Client: What is the target, and where does the binder sit?

Consultant: It is a DUF596 domain-containing protein from Rudanella, possibly just one domain of it. The site combines helices, loops and a little strand, with both hydrophobic and charged side chains.

Client: The target sequence is: MISKASLDKIITCFLYQDLEHLWFKTERWDFYDFPQTISEDYHQRVQLFCYVLEHILNDNLAVLAKNGVFLVGSPTEQANLFQKAFPADEATWDEHSAYWWFLDECPGSIVWYIEDDNGGVLTTPVGDGRFYYWP

The starting design, an 82-residue minibinder, is: MSKIKITKEIVKEIVDESKEALEKIKQYENFDPELVSLLKGAIDDLEDENYTSSDFTKVLILLNAAFINVRELAAKEKEAKQ

Here is the predicted structure of the unmutated complex.
């Protein structure tokens, strides 16, 4: 969908952020070097969001959780949950606010793997010396 | 953890975003002054020409914390209005 370089740049700037930040990055075609037409079309922005999310999950950078329970399924299956859950069009989105959708209504929240416990702030042990970071 | 390719362009973008977050937080009466102090310090470290990947990671984590604080403050302000 986008170049490897663009994907890596998005992921690097998105590390340890919540999913609303990823949505805003889909507007930044000029900084992240992807086609402007993606940022101009709601459905293409959704596709980019899900594309990046799937790659993050495939690379084991993060997991998804809902109400403290990790989502099941392959990275593709979990990204498809988001594809289906996004509002059908942008007009619906404006009425319900992106903020509340990412807070309560989306299929899951992102939980990052991190090497440091961050002083115990927003972290829980993985069990292998790493930590889950809950943005 | 995945490889992080941290260019000067990326550093500048994250510094600019973090400074913007600082300005948003300060608009609220009850902002967290310790968080503001920590983020300012982390930004200064990342702006040093000898910055490390650890400096970058620290700013990203504090930026997320700043975003959370802004959301909390905005919600409290909305409740107080009712």

How should I read your answers?

Consultant: All structures and binding effects here are computed predictions, not laboratory measurements. Each variant is compared with the reference, the best design so far.

Client: What does L60H do, in the binder's third helix?

Consultant: Predicted affinity decreases sharply. The leucine rests against the target's L15 and Y16, with a backbone hydrogen bond to Q17. Histidine keeps the first two, reaches C13 and hydrogen-bonds to the L15 backbone, but loses the Q17 bond. The binder's I61 also leaves the target's Y16, so the ring may fit this loop poorly.

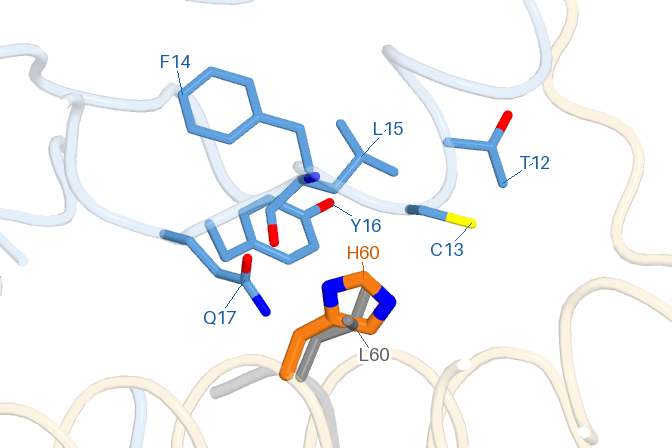
L60H beside the target's L15, Y16 and Q17, with the old side chain gray, the new one orange and target residues blue. Each close-up shows one of several predicted models, with close polar atoms joined by dashes; the text goes by what most predictions agree on, which may be fewer bonds.

Client: And E9W with I61T?

Consultant: The modelled interaction gets much weaker, and the binder has no reliable placement. In the reference, E9 in the first helix forms a salt bridge with the target's K9 and touches F31, while I61 lies against Y16, I114, N118 and Y133. Losing either the charge pair or the hydrophobic bulk could be responsible.

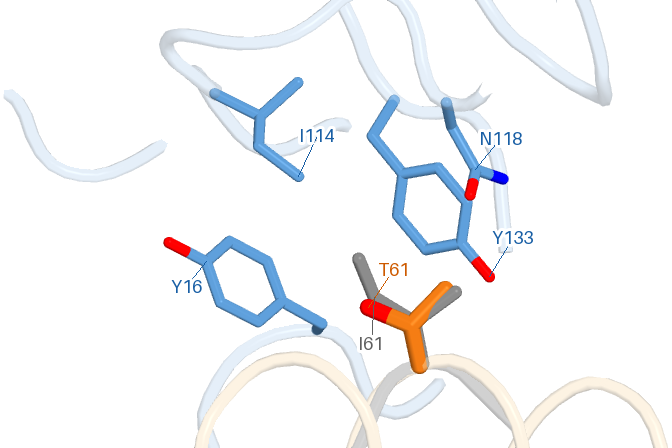
I61T laid onto the earlier design's pose, near the target's Y16, I114, N118 and Y133.

Client: What about L60N?

Consultant: Predicted affinity is essentially unchanged, so the reference stays. Asparagine trades leucine's contacts for a hydrogen bond to the target's L15 backbone. Histidine makes that bond too, so asparagine's smaller size may be what lets it fit.

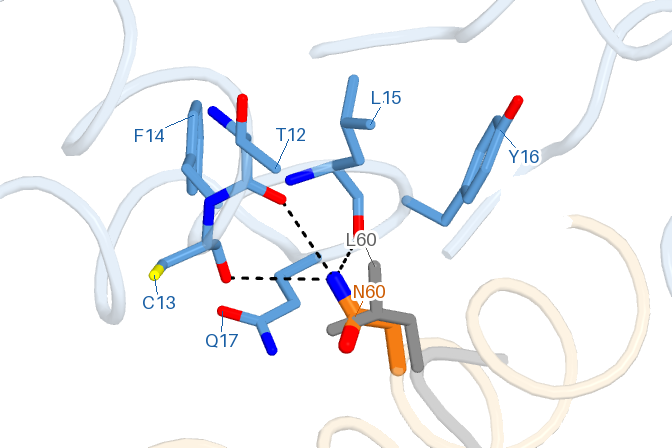
L60N with the target's loop residues L15, Y16 and Q17.

Client: How does A65R fare, further along that helix?

Consultant: The modelled interaction gets stronger, and this variant becomes the reference. Neither alanine nor arginine makes a lasting contact with the target, so the contacts do not explain the gain.

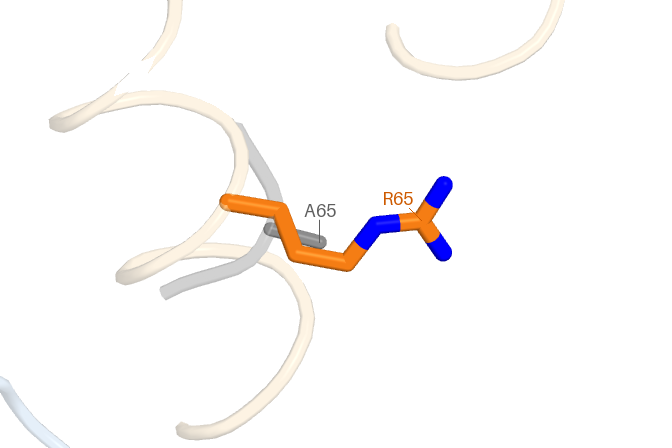
A65R, with no target residue close enough to be drawn.

Client: Suppose E13Q, I14N, E17A and F67E come together.

Consultant: Predicted affinity decreases greatly. In the first helix, E13 and E17 give up salt bridges to the target's R28 and K25, and N14 only grazes C13, which isoleucine sat against. In the third, glutamate at 67 hydrogen-bonds to the target's H21 but loses phenylalanine's contact with F24. Charge pairing and hydrophobic contact go together, so no single substitution can be blamed.

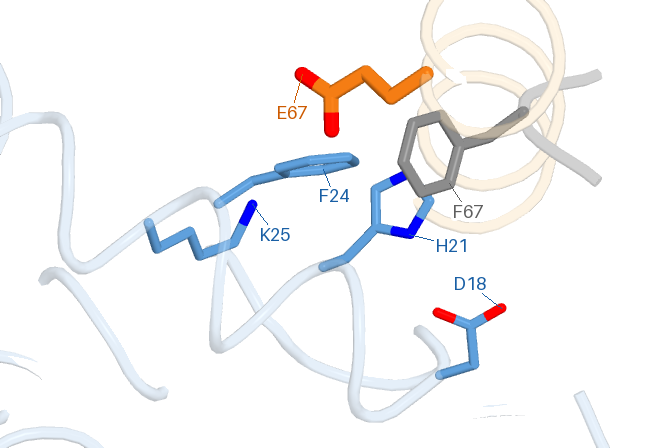
F67E near the target's D18, H21, F24 and K25.

Client: What happens with I4F and I68K?

Consultant: Predicted affinity increases, and both are carried forward. In the binder's N-terminal loop, isoleucine touches the target's T12 and L15; the larger phenylalanine also reaches I11 and L61, a largely hydrophobic patch. At 68 in the third helix, isoleucine only brushes the target's D18 and P135, whereas lysine lies against P135 and hydrogen-bonds to its backbone. Either or both could help.

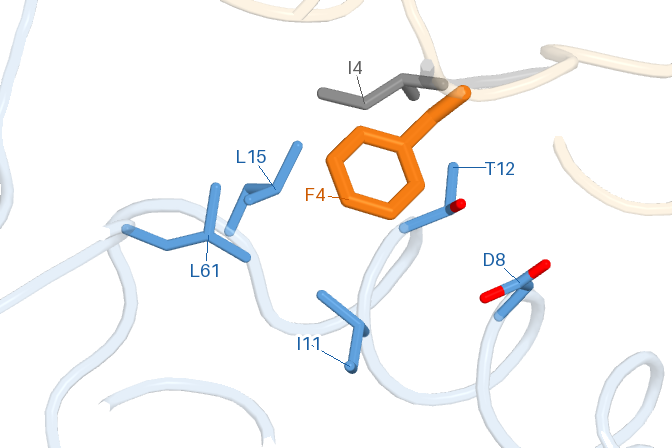
I4F among the target's I11, T12, L15 and L61.

Client: And the combination of K5E, K40E, S54K and F56Y?

Consultant: With these, the modelled interaction gets stronger, and all four enter the reference. Tyrosine at 56, in the third helix, keeps phenylalanine's contact with the target's T12, and its hydroxyl allows a hydrogen bond to that residue's backbone. Binder position 5 only skims T12 before and after, while 40 and 54 make no persistent contact. The new bond is a plausible cause, but is not isolated.

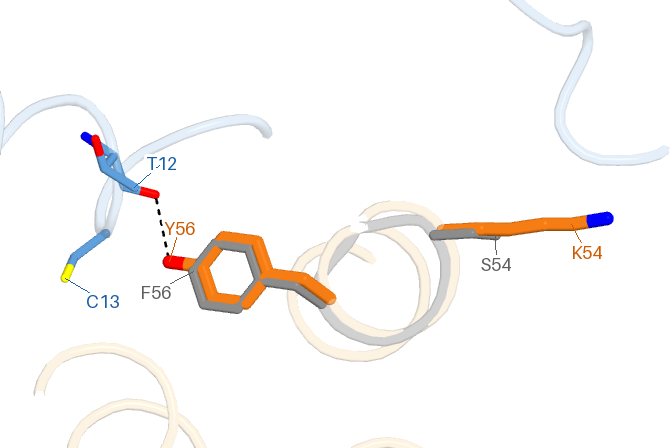
F56Y and S54K, shown with the target's T12 and C13.

Client: What comes of I10E, E13K, L60E and R71K?

Consultant: The modelled interaction gets far weaker, leaving no dependable pose to inspect. In the reference, the binder's I10 nestles against the target's K9, T12 and C13, and L60 against L15 and Y16; charges there may be costly to bury. Lysine at 13 would put a positive charge by the target's R28, and lysine at 71 may not reproduce arginine's contacts with E20, F24 and Y99.

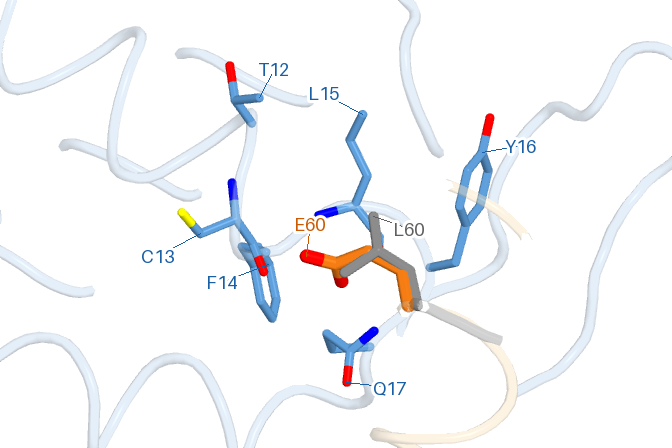
L60E laid onto the earlier design's pose, beside the target's L15, Y16 and Q17.

Client: Does E72M, late in the third helix, change anything?

Consultant: Predicted affinity stays about level, and the substitution is not kept. Glutamate and methionine both lean on the target's Y99, so the charge seems unimportant here.

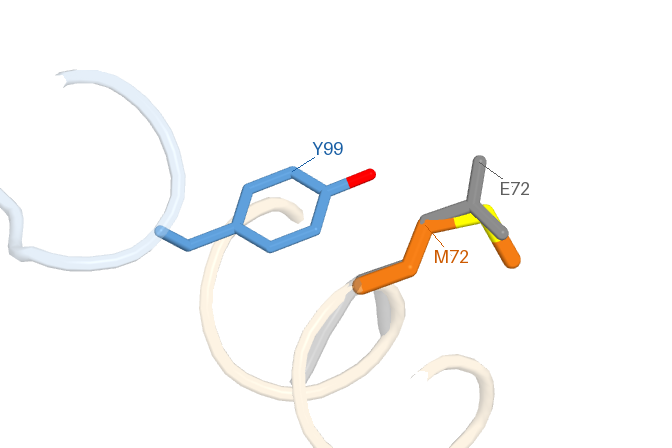
E72M next to the target's Y99.

Client: How about F4M with E9P?

Consultant: Predicted affinity decreases. Methionine reaches the same target residues as phenylalanine, but proline loses the salt bridge to the target's K9 and scarcely meets F31. Proline can also disturb a helix, which makes it the likelier cause, though the pair is not separated.

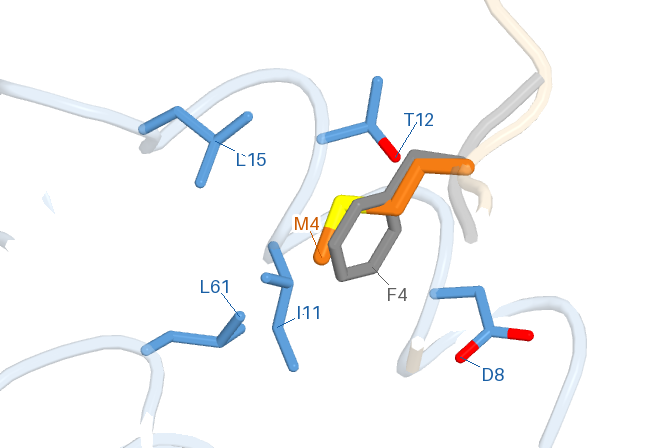
F4M among the target's I11, T12, L15 and L61.

Client: And E9F with E17L?

Consultant: Here the modelled interaction gets weaker. The salt bridges to the target's K9 and K25 vanish, as does the hydrogen bond from the binder's E17 to H21. Phenylalanine makes only glancing contact with the target's F31, and leucine finds no regular partner. This positively charged stretch appears to suit acidic side chains better than hydrophobic ones.

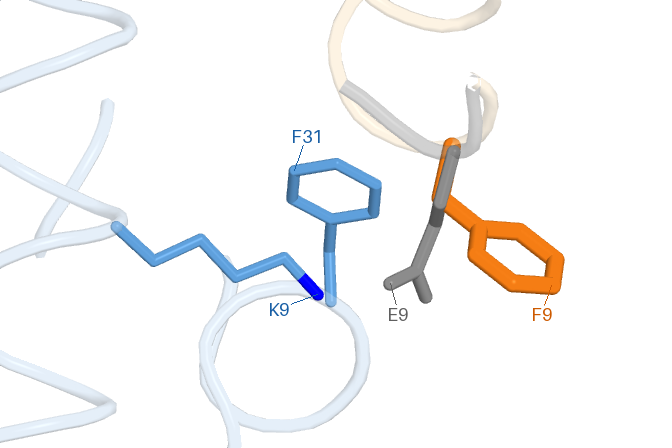
E9F near the target's K9 and F31.

Client: What do L63A and E72P do?

Consultant: Together they make predicted affinity decrease. Shortening the binder's L63 removes its contact with the target's H21, and proline at 72 nearly loses touch with Y99. Proline also lacks the backbone NH that a helix uses, so distortion of the third helix may contribute.

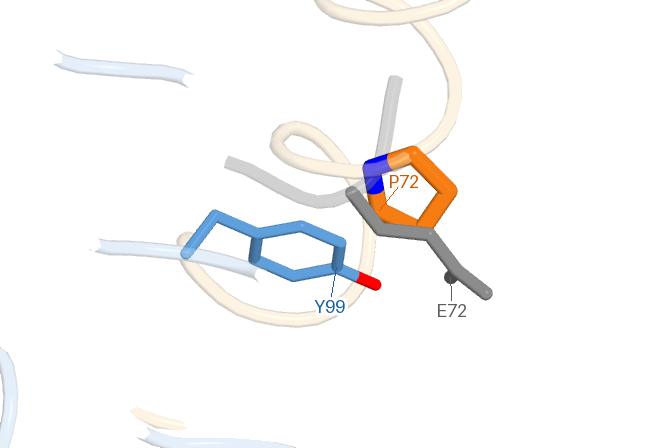
E72P beside the target's Y99.

Client: What about I10Y alone?

Consultant: The modelled interaction gets much weaker. Tyrosine meets the target's K9, T12 and C13 just as isoleucine does, so the local contacts do not explain it. Elsewhere, the binder's N64 gains contacts with the target's Y133 and P135 while R71 leaves F24 and Y99. The bulkier ring may shift how the binder sits.

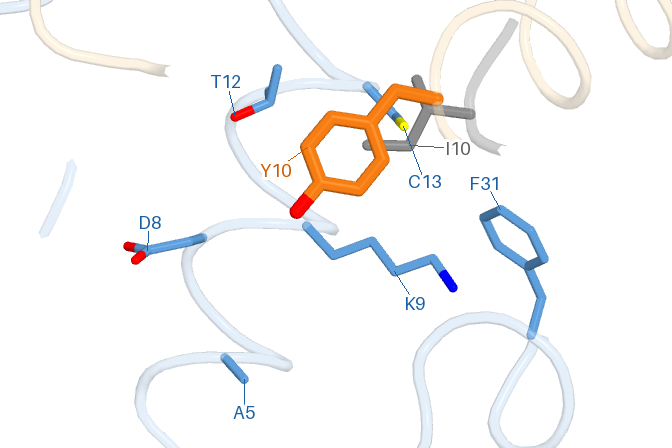
I10Y by the target's K9, T12 and C13.

Client: How do F4W, E13Q, I61F and F67Y fare together?

Consultant: Predicted affinity decreases. Tryptophan at 4 gains the target's D8 but loses L15, and glutamine at 13 cannot keep the salt bridge to R28. Phenylalanine at 61 adds the target's I114, while tyrosine at 67 holds H21 but leaves E20 and F24. Larger aromatics bring no net benefit in this combination, though the lost charge pair could mask one.

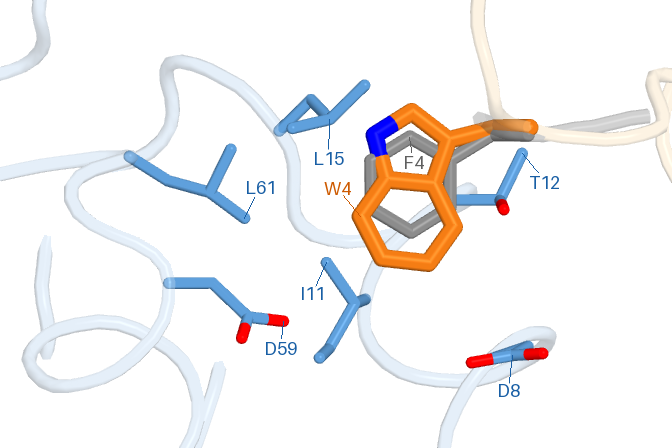
F4W with the target's D8, I11, T12, L15 and L61.

Client: And F4I with F67K?

Consultant: The result is a weaker modelled interaction. Returning to isoleucine at 4 gives up the target's I11 and L61, and lysine at 67 keeps H21 but loses E20 and F24. Both phenylalanines seem to cover surface that their replacements miss, though their shares are unknown.

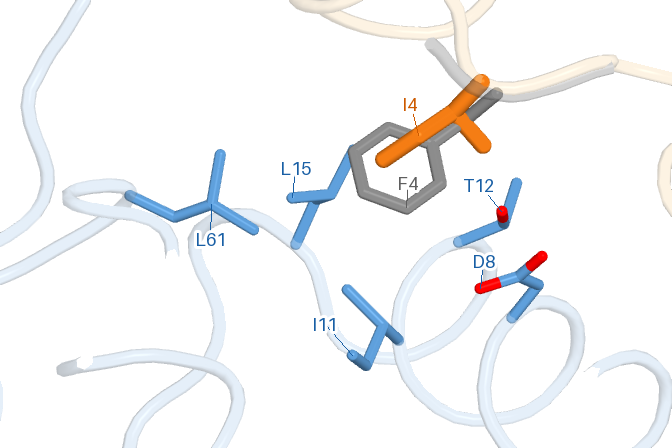
F4I near the target's I11, T12, L15 and L61.

Client: What if F67K comes with L60E?

Consultant: Predicted affinity decreases steeply. Lysine again touches only the target's H21. Glutamate retains L15 and the backbone bond to Q17 but loses Y16, and the binder's E17 no longer pairs with the target's K25. The drop exceeds that of the previous variant, which also carries F67K, suggesting that a negative charge suits position 60 poorly.

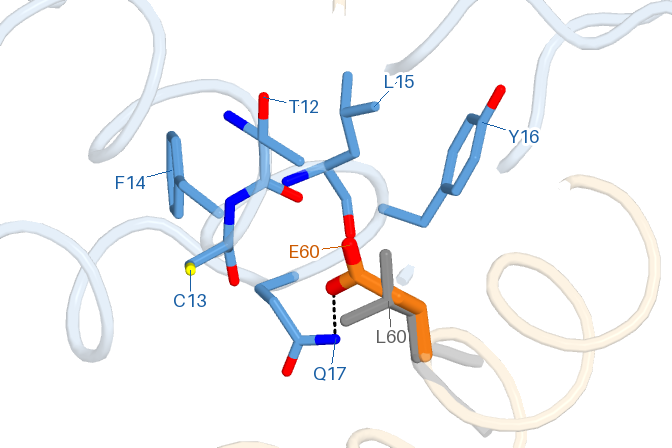
L60E alongside the target's L15, Y16 and Q17.

Client: And E72S?

Consultant: The modelled interaction holds about steady, and the reference stays. Serine hardly reaches the target's Y99, so glutamate's contact there appears dispensable.

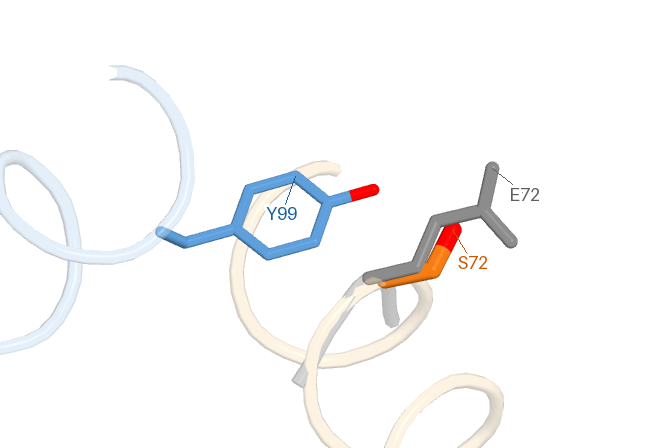
E72S near the target's Y99.

Client: Which design comes out best overall?

Consultant: The one carrying I4F, K5E, K40E, S54K, F56Y, A65R and I68K. Its predicted affinity is far higher than the starting design's, and its interface is modelled with confidence.

Its sequence is: MSKFEITKEIVKEIVDESKEALEKIKQYENFDPELVSLLEGAIDDLEDENYTSKDYTKVLILLNRAFKNVRELAAKEKEAKQ

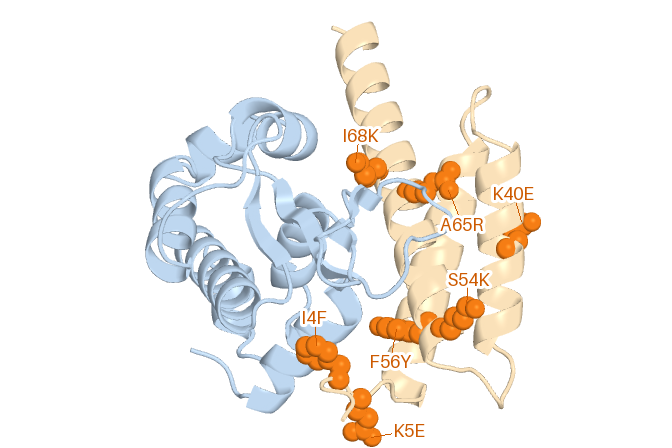
The whole final complex, with the target pale blue, the binder pale orange and side chains that differ from the start as orange spheres.

Client: So what does this target want from a binder?

Consultant: The predictions favor phenylalanine at binder position 4, over the target's I11, T12, L15 and L61. Along the first helix, they favor compact hydrophobic residues at 10 and 14, beside the target's C13, and glutamates at 9, 13 and 17, facing K9, R28 and K25.

In the third helix, the favored design has tyrosine at 56 and lysine at 68, bonding to the target's backbone at T12 and P135. Leucine at 60, where asparagine also serves, and isoleucine at 61 meet the target's loop around Y16. Leucine at 63 and phenylalanine at 67 cover H21, with the latter also reaching F24, and arginine at 71 pairs with E20. Arginine at 65 is favored without an evident contact, while 72 accepts methionine or serine.

The predictions argue most directly against tyrosine at 10 and histidine at 60. On evidence from combined substitutions, they also discourage glutamate at 60, removing the first helix's salt bridges, replacing the binder's F67, and putting proline in the contacting helices.